# Tuning a minibinder for a HEPN domain-containing protein

The target was a HEPN domain-containing protein from Planctomycetaceae, and the sequence used may be just one domain of it.

Target sequence: MTDLDLLNAFESCQMSHQEWTHEAHLRVAYLYCKECELELAIDKMTSGLKALNAAHGVVDAPERGYHETITQAFMRLVAQNLRLSSVVSDSMLFIEQHPELKNRRVLLCYYTRDRIMSPEAKVTFLEPDLAPFTQTGLVHKDCTS

The site was mostly helical. It combined greasy side chains (Leu77, Leu84, Leu101, Val106, Leu108, Cys109 and Tyr110) with acidic Glu100 and basic Lys102, Arg105 and Arg113. Loops supplied Asn103, Leu130 and Thr134, among others.

Starting binder: SERSRAFNFALSLYERLQNGGEFDSEEFRFAIRIAEVYAKKYGNEAFRILLERLRRIAEERER

Predicted complex (target, then binder):
């Protein structure tokens, strides 16, 4: 699946449950962070994830559905890694350069388990308690949606 | 991939140690070396953070 096909499928809610993997999530995060300021990239990801969850019939609960802190944390990690490396032409190359992101538990480098697993973390973005995110404000060309 | 497996190994050891689990000294040394190589070679913040924590545990255990 090309980056264009992936974005089109995500934004039209045509990603099946089996197709919407953590890797697919990281690819979309990369594509938004590459083209947009972080705040806009987060808004696009948040809106898309909520729409996709609704299309899949996912009911929000303490252990499932949209998670504010996890979603924003991964967006910040992707933005941070974009700052640290050369911009690449496709999202698969980005993932190959940063394969530690494929482990969802990478967030335990930044958050204690108690903080990231808290009910508050699910509904509100909590800043990390173990280490800060760094250099998430990339110097890049302006993005127009 | 080798880098992904390296990160997973070091992270799993770190999590086990935080939960009071036991570890082999060779396993621990290997995790530190992996984190050092990848933090330095790739400038990777996650590996750097993990390395710092593993080193702190090592210092505490030698006291």
């Amino acid at each position: 699946m090309t980056d264009l096909d992936l974005l089109n499928a995500f934004e039209s809610c045509q990603m099946s449950h089996q197709e919407w993997t953590h890797e697919a999530h990281l690819r979309v995060a990369y594509l938004y962070c590459k083209e947009c300021e972080l705040e806009l990239a987060i808004d696009k990801m948040t809106s898309g994830l909520k729409a996709l969850n609704a299309a899949h019939g996912v009911v929000d609960a303490p252990e499932r559905g949209y998670h504010e802190t996890i979603t924003q944390a991964f967006m910040r990690l992707v933005a941070q890694n974009l700052r640290l490396s050369s911009v690449v032409s496709d999202s698969m190359l980005f993932i190959e350069q940063h394969p530690e992101l494929k482990n969802r538990r990478v967030l335990l480098c930044y958050y204690t388990r108690d903080r990231i697993m808290s009910p508050e973390a699910k509904v509100t973005f909590l800043e990390p308690d173990l280490a800060p995110f760094t250099q998430t404000g990339l110097v890049h060309k302006d993005c127009t949606s | 991939s080798e880098r992904s497996r390296a990160f997973n190994f070091a992270l799993s050891l770190y999590e086990r140690l935080q939960n009071g689990g036991e570890f082999d000294s060779e396993e621990f040394r290997f995790a530190i070396r992996i984190a050092e190589v990848y933090a330095k070679k790739y400038g990777n913040e996650a590996f750097r953070i993990l390395l710092e924590r593993l080193r702190r545990i090592a210092e505490e255990r030698e006291r």

This 63-residue helical minibinder began without a reliable pose on the target. A script chose the swaps, applying each set to the running best. Every structure and every effect on binding here came from computation, not experiment.

## 1. E15Q/R53M

The E15Q/R53M variant was predicted to bind less tightly than the running best, which was still the starting design. The swaps removed a negative charge from the binder's first helix and a positive charge from its third. Neither design had a dependable pose, so contacts could not explain the difference.

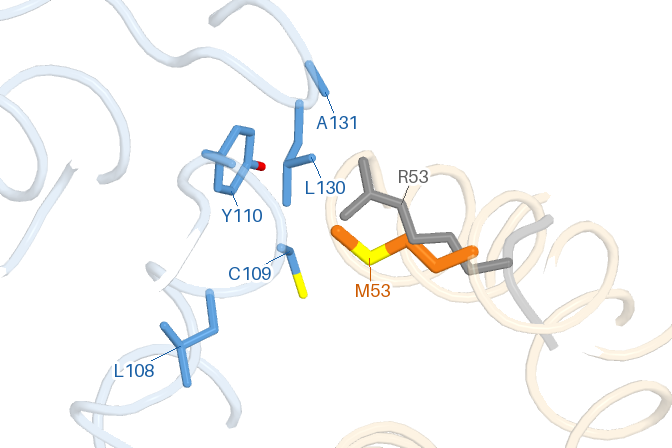
R53M near target Leu108, Cys109, Tyr110 and Leu130, with the old side chain gray, the new one orange and target residues blue. Each close-up shows one of several predicted models, with close polar atoms joined by dashes; the text counts only contacts that most of the models share.

## 2. F7L/E15G

F7L/E15G was an affinity-reducing change in the model. Both swaps sat in the first helix, where one removed an aromatic ring and the other introduced flexible glycine. Glycine may have loosened the helix, but there was no settled interface to inspect.

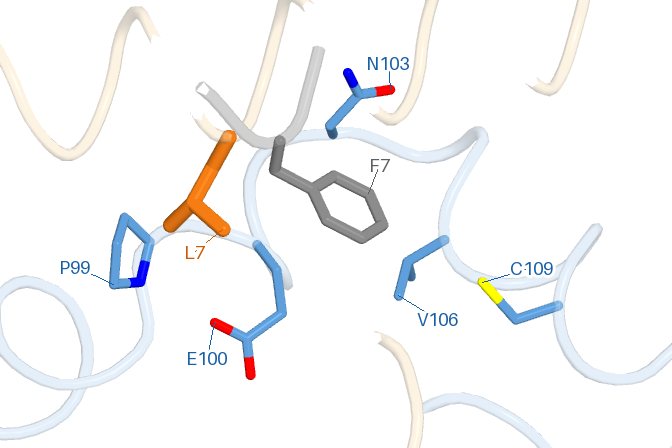
F7L with target Glu100, Asn103, Val106 and Cys109.

## 3. F7L/N8Q/L11Y/E45D

The F7L/N8Q/L11Y/E45D variant was expected to bind worse. It effectively moved an aromatic ring one turn along the first helix, lengthened a nearby amide and shortened an acid in the third helix. The binder's placement remained uncertain, and no single swap could be blamed.

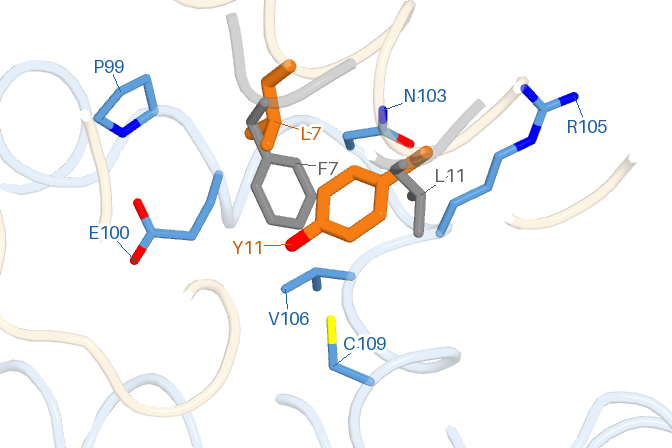
L11Y and F7L with target Glu100, Asn103, Arg105 and Val106.

## 4. L11Y/G43I/A46P/F47N

With L11Y/G43I/A46P/F47N, predicted binding diminished. Besides enlarging position 11, this candidate stiffened a loop by replacing its glycine, and put proline and polar asparagine early in the third helix. That could have disturbed the fold, though the model again offered no trustworthy contacts.

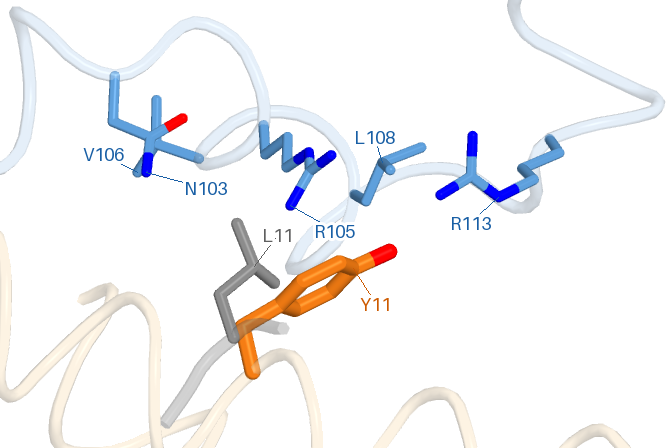
L11Y with target Asn103, Arg105, Val106 and Leu108.

## 5. R3E/F7I/E15K/R53E

Compared with the running best, the binder carrying R3E/F7I/E15K/R53E showed a loss of computed affinity. It reversed charges at both ends of the first helix and in the third, and traded a ring for a branched side chain. With the pose unresolved, the cause stayed unknown.

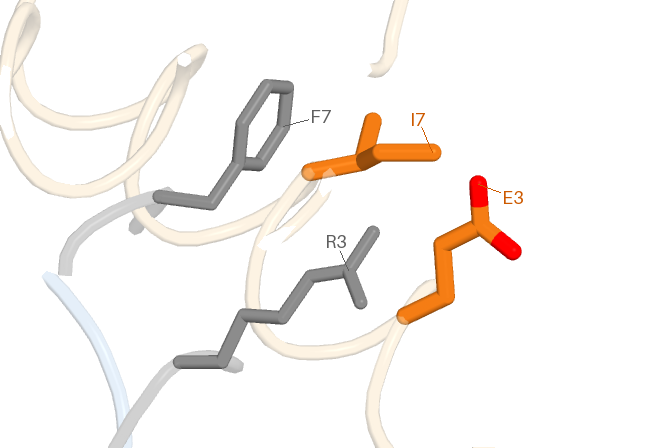
F7I and R3E, with the old binder laid onto the new pose and no target residue close enough to draw.

## 6. E15D/E45R/I49F/R53Y

Following E15D/E45R/I49F/R53Y, predicted affinity decreased. The first helix received a shorter acid, while one face of the third took on an arginine and two aromatic rings. These did not produce a convincing pose either.

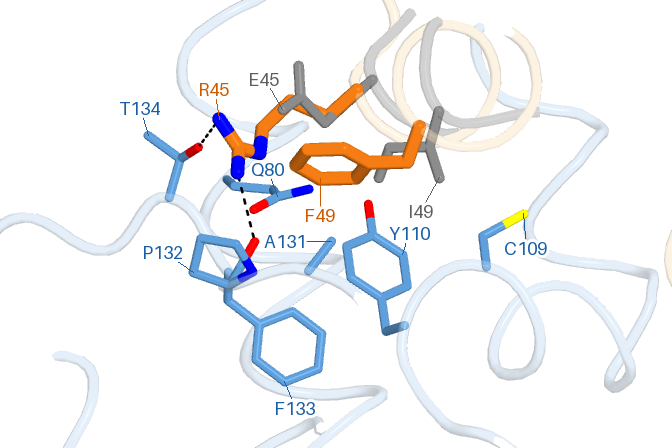
I49F and E45R with target Gln80, Cys109, Tyr110 and Thr134.

## 7. L13I

The L13I variant was predicted to bind about as tightly as the running best. This first-helix swap moved a branch point without changing size or greasiness, and the pose stayed uncertain. The starting design remained the running best.

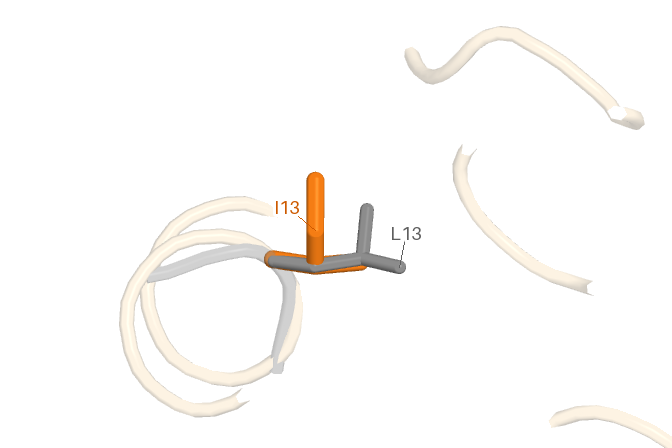
L13I, with no target residue close enough to draw.

## 8. N8D/I49V

N8D/I49V was an affinity-enhancing change in the model, and the binder now had a credible pose. In its first helix, Asp8 hydrogen-bonded to target Asn103, whose amide is a natural donor for a carboxylate. In its third, Val49 rested against target Cys109 and Tyr110.

The smaller valine may have let that helix settle onto this greasy surface, but the two swaps could not be separated here. Both were carried forward.

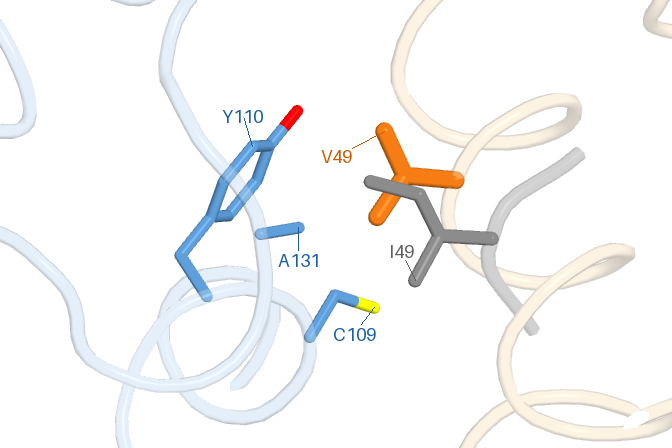
I49V with target Cys109, Tyr110 and Ala131.

## 9. N44S

The N44S variant was expected to bind far better. Position 44 lay in the loop before the binder's third helix, and serine hydrogen-bonded to target Glu100 just as asparagine had.

The differences appeared nearby. Binder Arg3 gained packing and a salt bridge with Glu100, and binder Phe47 also packed against it. Meanwhile, binder Ser4 eased away from target Pro99, and Val49 from target Cys109. The shorter serine plausibly let the binder close around Glu100, pairing its charge and covering its carbon chain. N44S joined the running best.

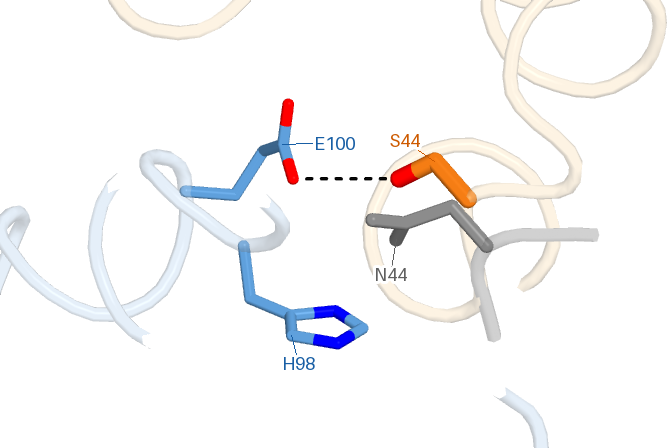
N44S with target His98 and Glu100.

## 10. D8N

With D8N, predicted binding was preserved. Restoring the binder's original asparagine kept the hydrogen bond to target Asn103, so a negative charge seemed unnecessary here. That hinted that I49V had mattered more in candidate 8, although the background had since changed. The running best kept Asp8.

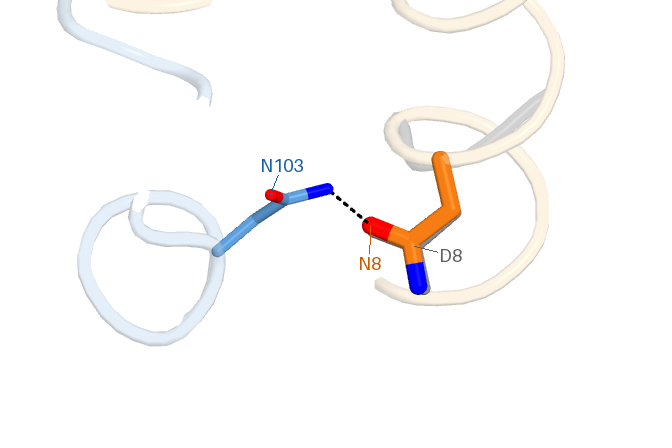
D8N with target Asn103.

## 11. Y14E

Relative to the running best, the binder carrying Y14E lost computed affinity. Tyr14, in its first helix, had hydrogen-bonded to the backbone of target Leu108, whereas glutamate only grazed that residue. Binder Glu15 also lost its packing on Leu108, and binder Arg3 its bond to the backbone of target Gln97.

New contacts, including a salt bridge from binder Asp8 to target Arg105, did not compensate. An acid probably suited this greasy edge less well than an aromatic ring, and Tyr14 stayed.

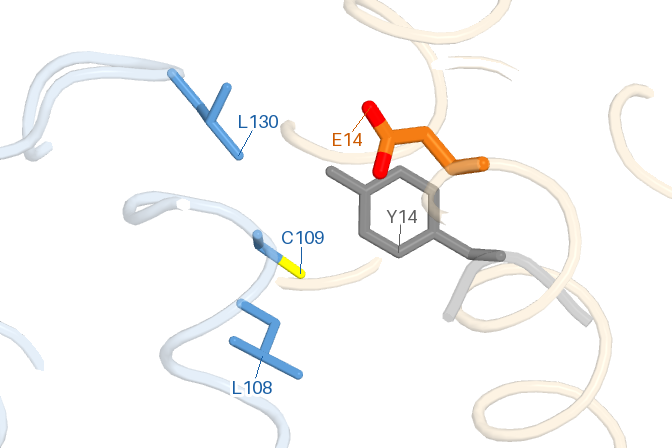
Y14E with target Leu108, Cys109 and Leu130.

## 12. E45N

After E45N, predicted affinity was maintained. Near the start of the binder's third helix, Glu45 had leaned on target Leu84 and hydrogen-bonded to target Thr134. Asparagine kept the Leu84 contact and bonded to target Tyr110 instead. One hydroxyl partner apparently served as well as the other, and Glu45 was retained.

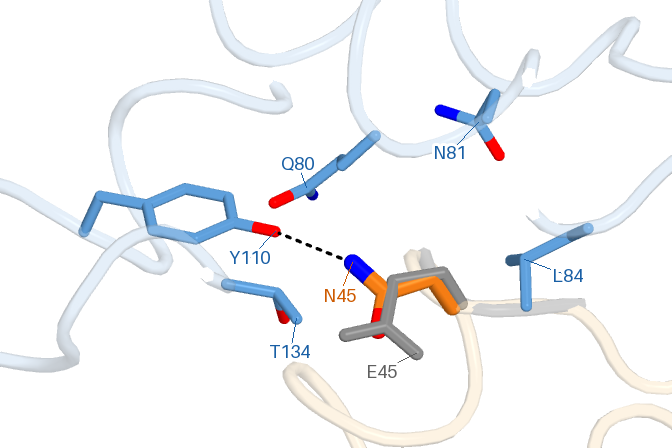
E45N with target Leu84, Tyr110 and Thr134.

## 13. E15P/F47H/R48Y/L50F

The E15P/F47H/R48Y/L50F variant was predicted to bind far less tightly, and its pose was no longer reliable. Binder Glu15 had formed salt bridges with target Arg105 and Arg113 while lying against Leu108. In the binder's third helix, Phe47 had covered target Glu100, Leu50 had met Cys109, and Arg48 had only brushed Thr134.

Proline removed the acid and likely distorted the first helix, while the other swaps reshaped the third. Any of them could have contributed, and none was kept.

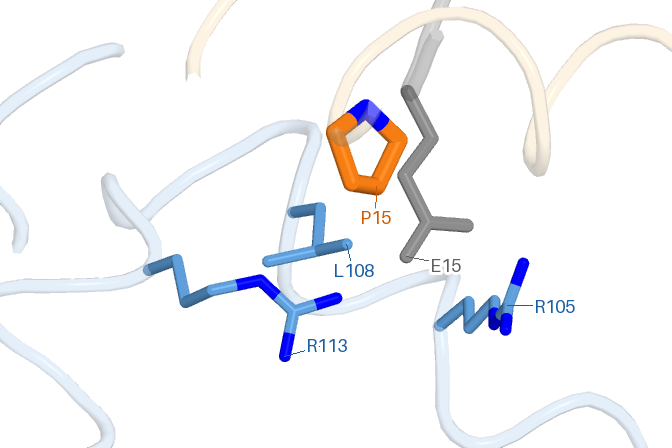
E15P with target Arg105, Leu108 and Arg113.

## 14. R3K/S12G/E15D/F30E

R3K/S12G/E15D/F30E was a strongly affinity-reducing change in the model, yet the contacts hardly showed why. Binder Lys3 kept arginine's links to target Gln97, Pro99 and Glu100, losing only its packing on Glu100. Binder Asp15 kept both salt bridges and the Leu108 contact.

Positions 12 and 30 made no lasting contact with the target, before or after. Glycine in the first helix, or a charge replacing phenylalanine in the second, may have undermined the binder's own fold. The running best was unchanged.

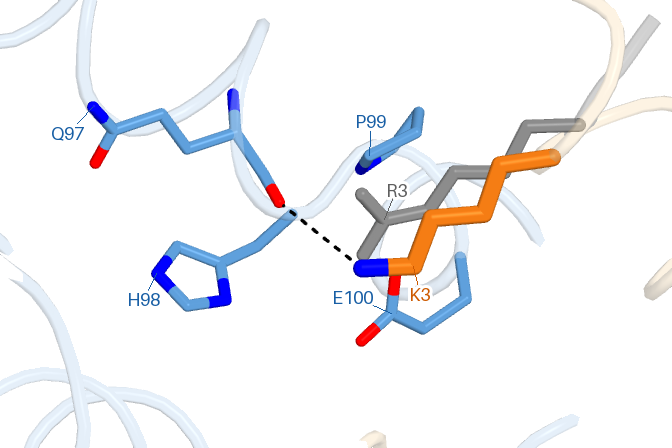
R3K with target Gln97, His98, Pro99 and Glu100.

## 15. S4Q/Y14F/E15D/A46I

The S4Q/Y14F/E15D/A46I variant was expected to bind better. In the binder's third helix, Ala46 had touched only target Glu100, but isoleucine also reached Leu77, Leu101 and Val106, a hydrophobic pocket suited to a branched side chain. In the first helix, Gln4 packed against target Pro99 and Lys102, which serine had only skimmed. Binder Arg53 gained a hydrogen bond to the backbone of target Leu130.

There were losses too. Binder Phe14 lacked tyrosine's backbone bond and only lightly touched target Leu108, Cys109 and Leu130. Binder Asp15 held Leu108 and Arg113 but released Arg105, and binder Arg3 stopped packing on Glu100. The added packing plausibly outweighed these, though no swap was isolated. All four were carried forward.

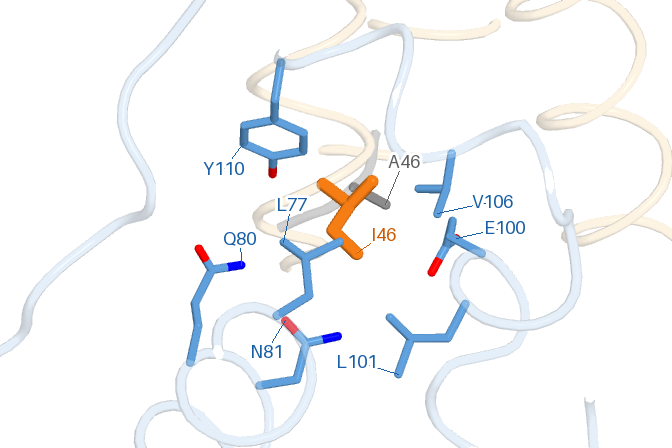
A46I with target Leu77, Glu100, Leu101 and Val106.

## 16. L11Y

With L11Y, predicted binding diminished. Leu11, midway along the binder's first helix, had nestled against target Asn103 and Arg105. Tyrosine kept both, reached Cys109 and hydrogen-bonded to the Arg105 backbone. Binder Phe14 and Arg53 gained packing too.

However, the binder's Gln4 lost target Lys102, its Asp8 lost the bond to Asn103, and its Asp15 lost Leu108. The larger ring may have shifted the helix at its neighbors' expense. Leu11 stayed.

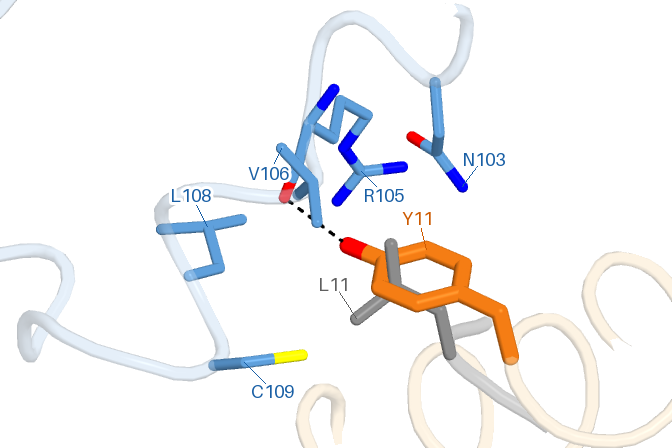
L11Y with target Asn103, Arg105, Leu108 and Cys109.

## 17. F14Y/F47L

Against the running best, the binder carrying F14Y/F47L showed essentially no change in computed affinity. Tyr14 only grazed target Leu108 and Leu130 and did not recover its earlier backbone bond. Leu47 covered target Glu100 less than phenylalanine had, while binder Arg3 resumed packing on it and binder Phe7 reached target Cys109. These shifts may have balanced out, and neither swap was adopted.

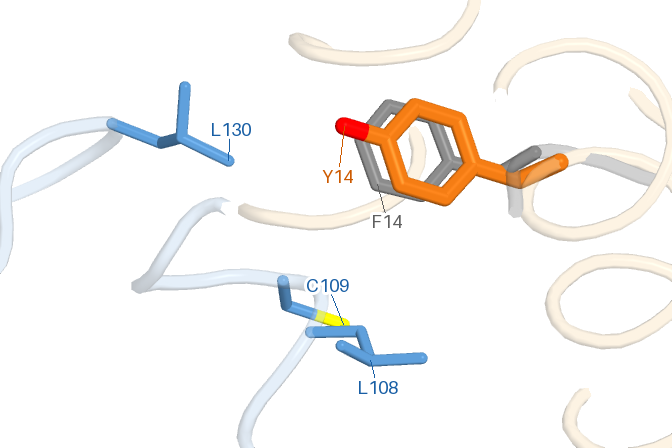
F14Y with target Leu108, Cys109 and Leu130.

## 18. F7W/V49T

Following F7W/V49T, predicted affinity decreased sharply. Binder Phe7 had sat among target Glu100, Asn103 and Val106. Tryptophan added a hydrogen bond to the Glu100 backbone but lost Asn103. Binder Thr49 still met target Tyr110, and binder Phe14 gained packing on target Cys109.

Those modest differences did not explain so large a drop. The bigger ring may have fitted poorly, or threonine's hydroxyl may have been costly on a greasy surface. Neither was kept.

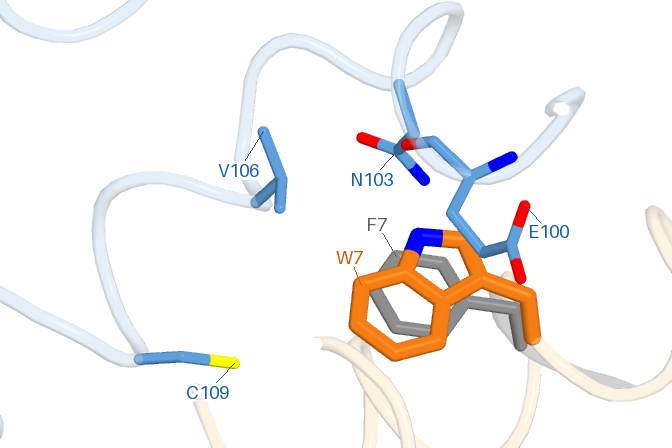
F7W with target Glu100, Asn103, Val106 and Cys109.

## The best design

Candidate 15 was the overall best, carrying S4Q/N8D/Y14F/E15D/N44S/A46I/I49V. It had a confidently modelled interface and was predicted to bind far better than the starting design.

Final binder: SERQRAFDFALSLFDRLQNGGEFDSEEFRFAIRIAEVYAKKYGSEIFRVLLERLRRIAEERER

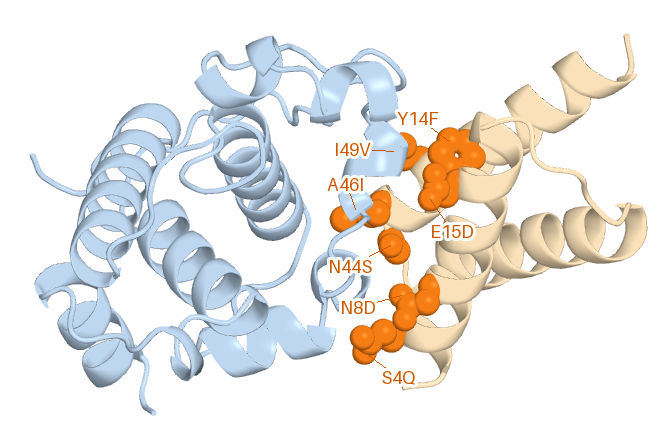
The final complex, with the target pale blue, the binder pale orange and side chains that differ from the start as orange spheres.

## What this target wants

The predictions favored a binder that surrounded target Glu100 using its first and third helices and the loop before the third. Serine at binder position 44 was the clearest single gain, giving a short hydrogen-bond donor supported by positive Arg3 and by packing from Phe7 and Phe47.

Along the third helix, they favored compact hydrophobic side chains: Ile46 in the target's Leu77/Leu101/Val106 pocket, Val49 against Tyr110 and Leu50 against Cys109. At the edges, binder position 45 accepted glutamate or asparagine, and Arg53 bonded to the backbone of target Leu130.

Along the first helix, the preferred design placed Gln4 against target Pro99 and Lys102, a hydrogen-bonding partner for Asn103 at position 8, leucine at 11, an aromatic ring at 14 and an acid at 15 facing target Arg113.

The predictions argued against tyrosine at binder position 11 and glutamate at 14. Tryptophan at 7 with threonine at 49 also fared badly, as did combinations that put proline or glycine into helices or replaced Phe30 with an acid, though individual blame was uncertain. A new hydrogen bond was not enough on its own, and seemed worth less than keeping the neighboring side chains well seated.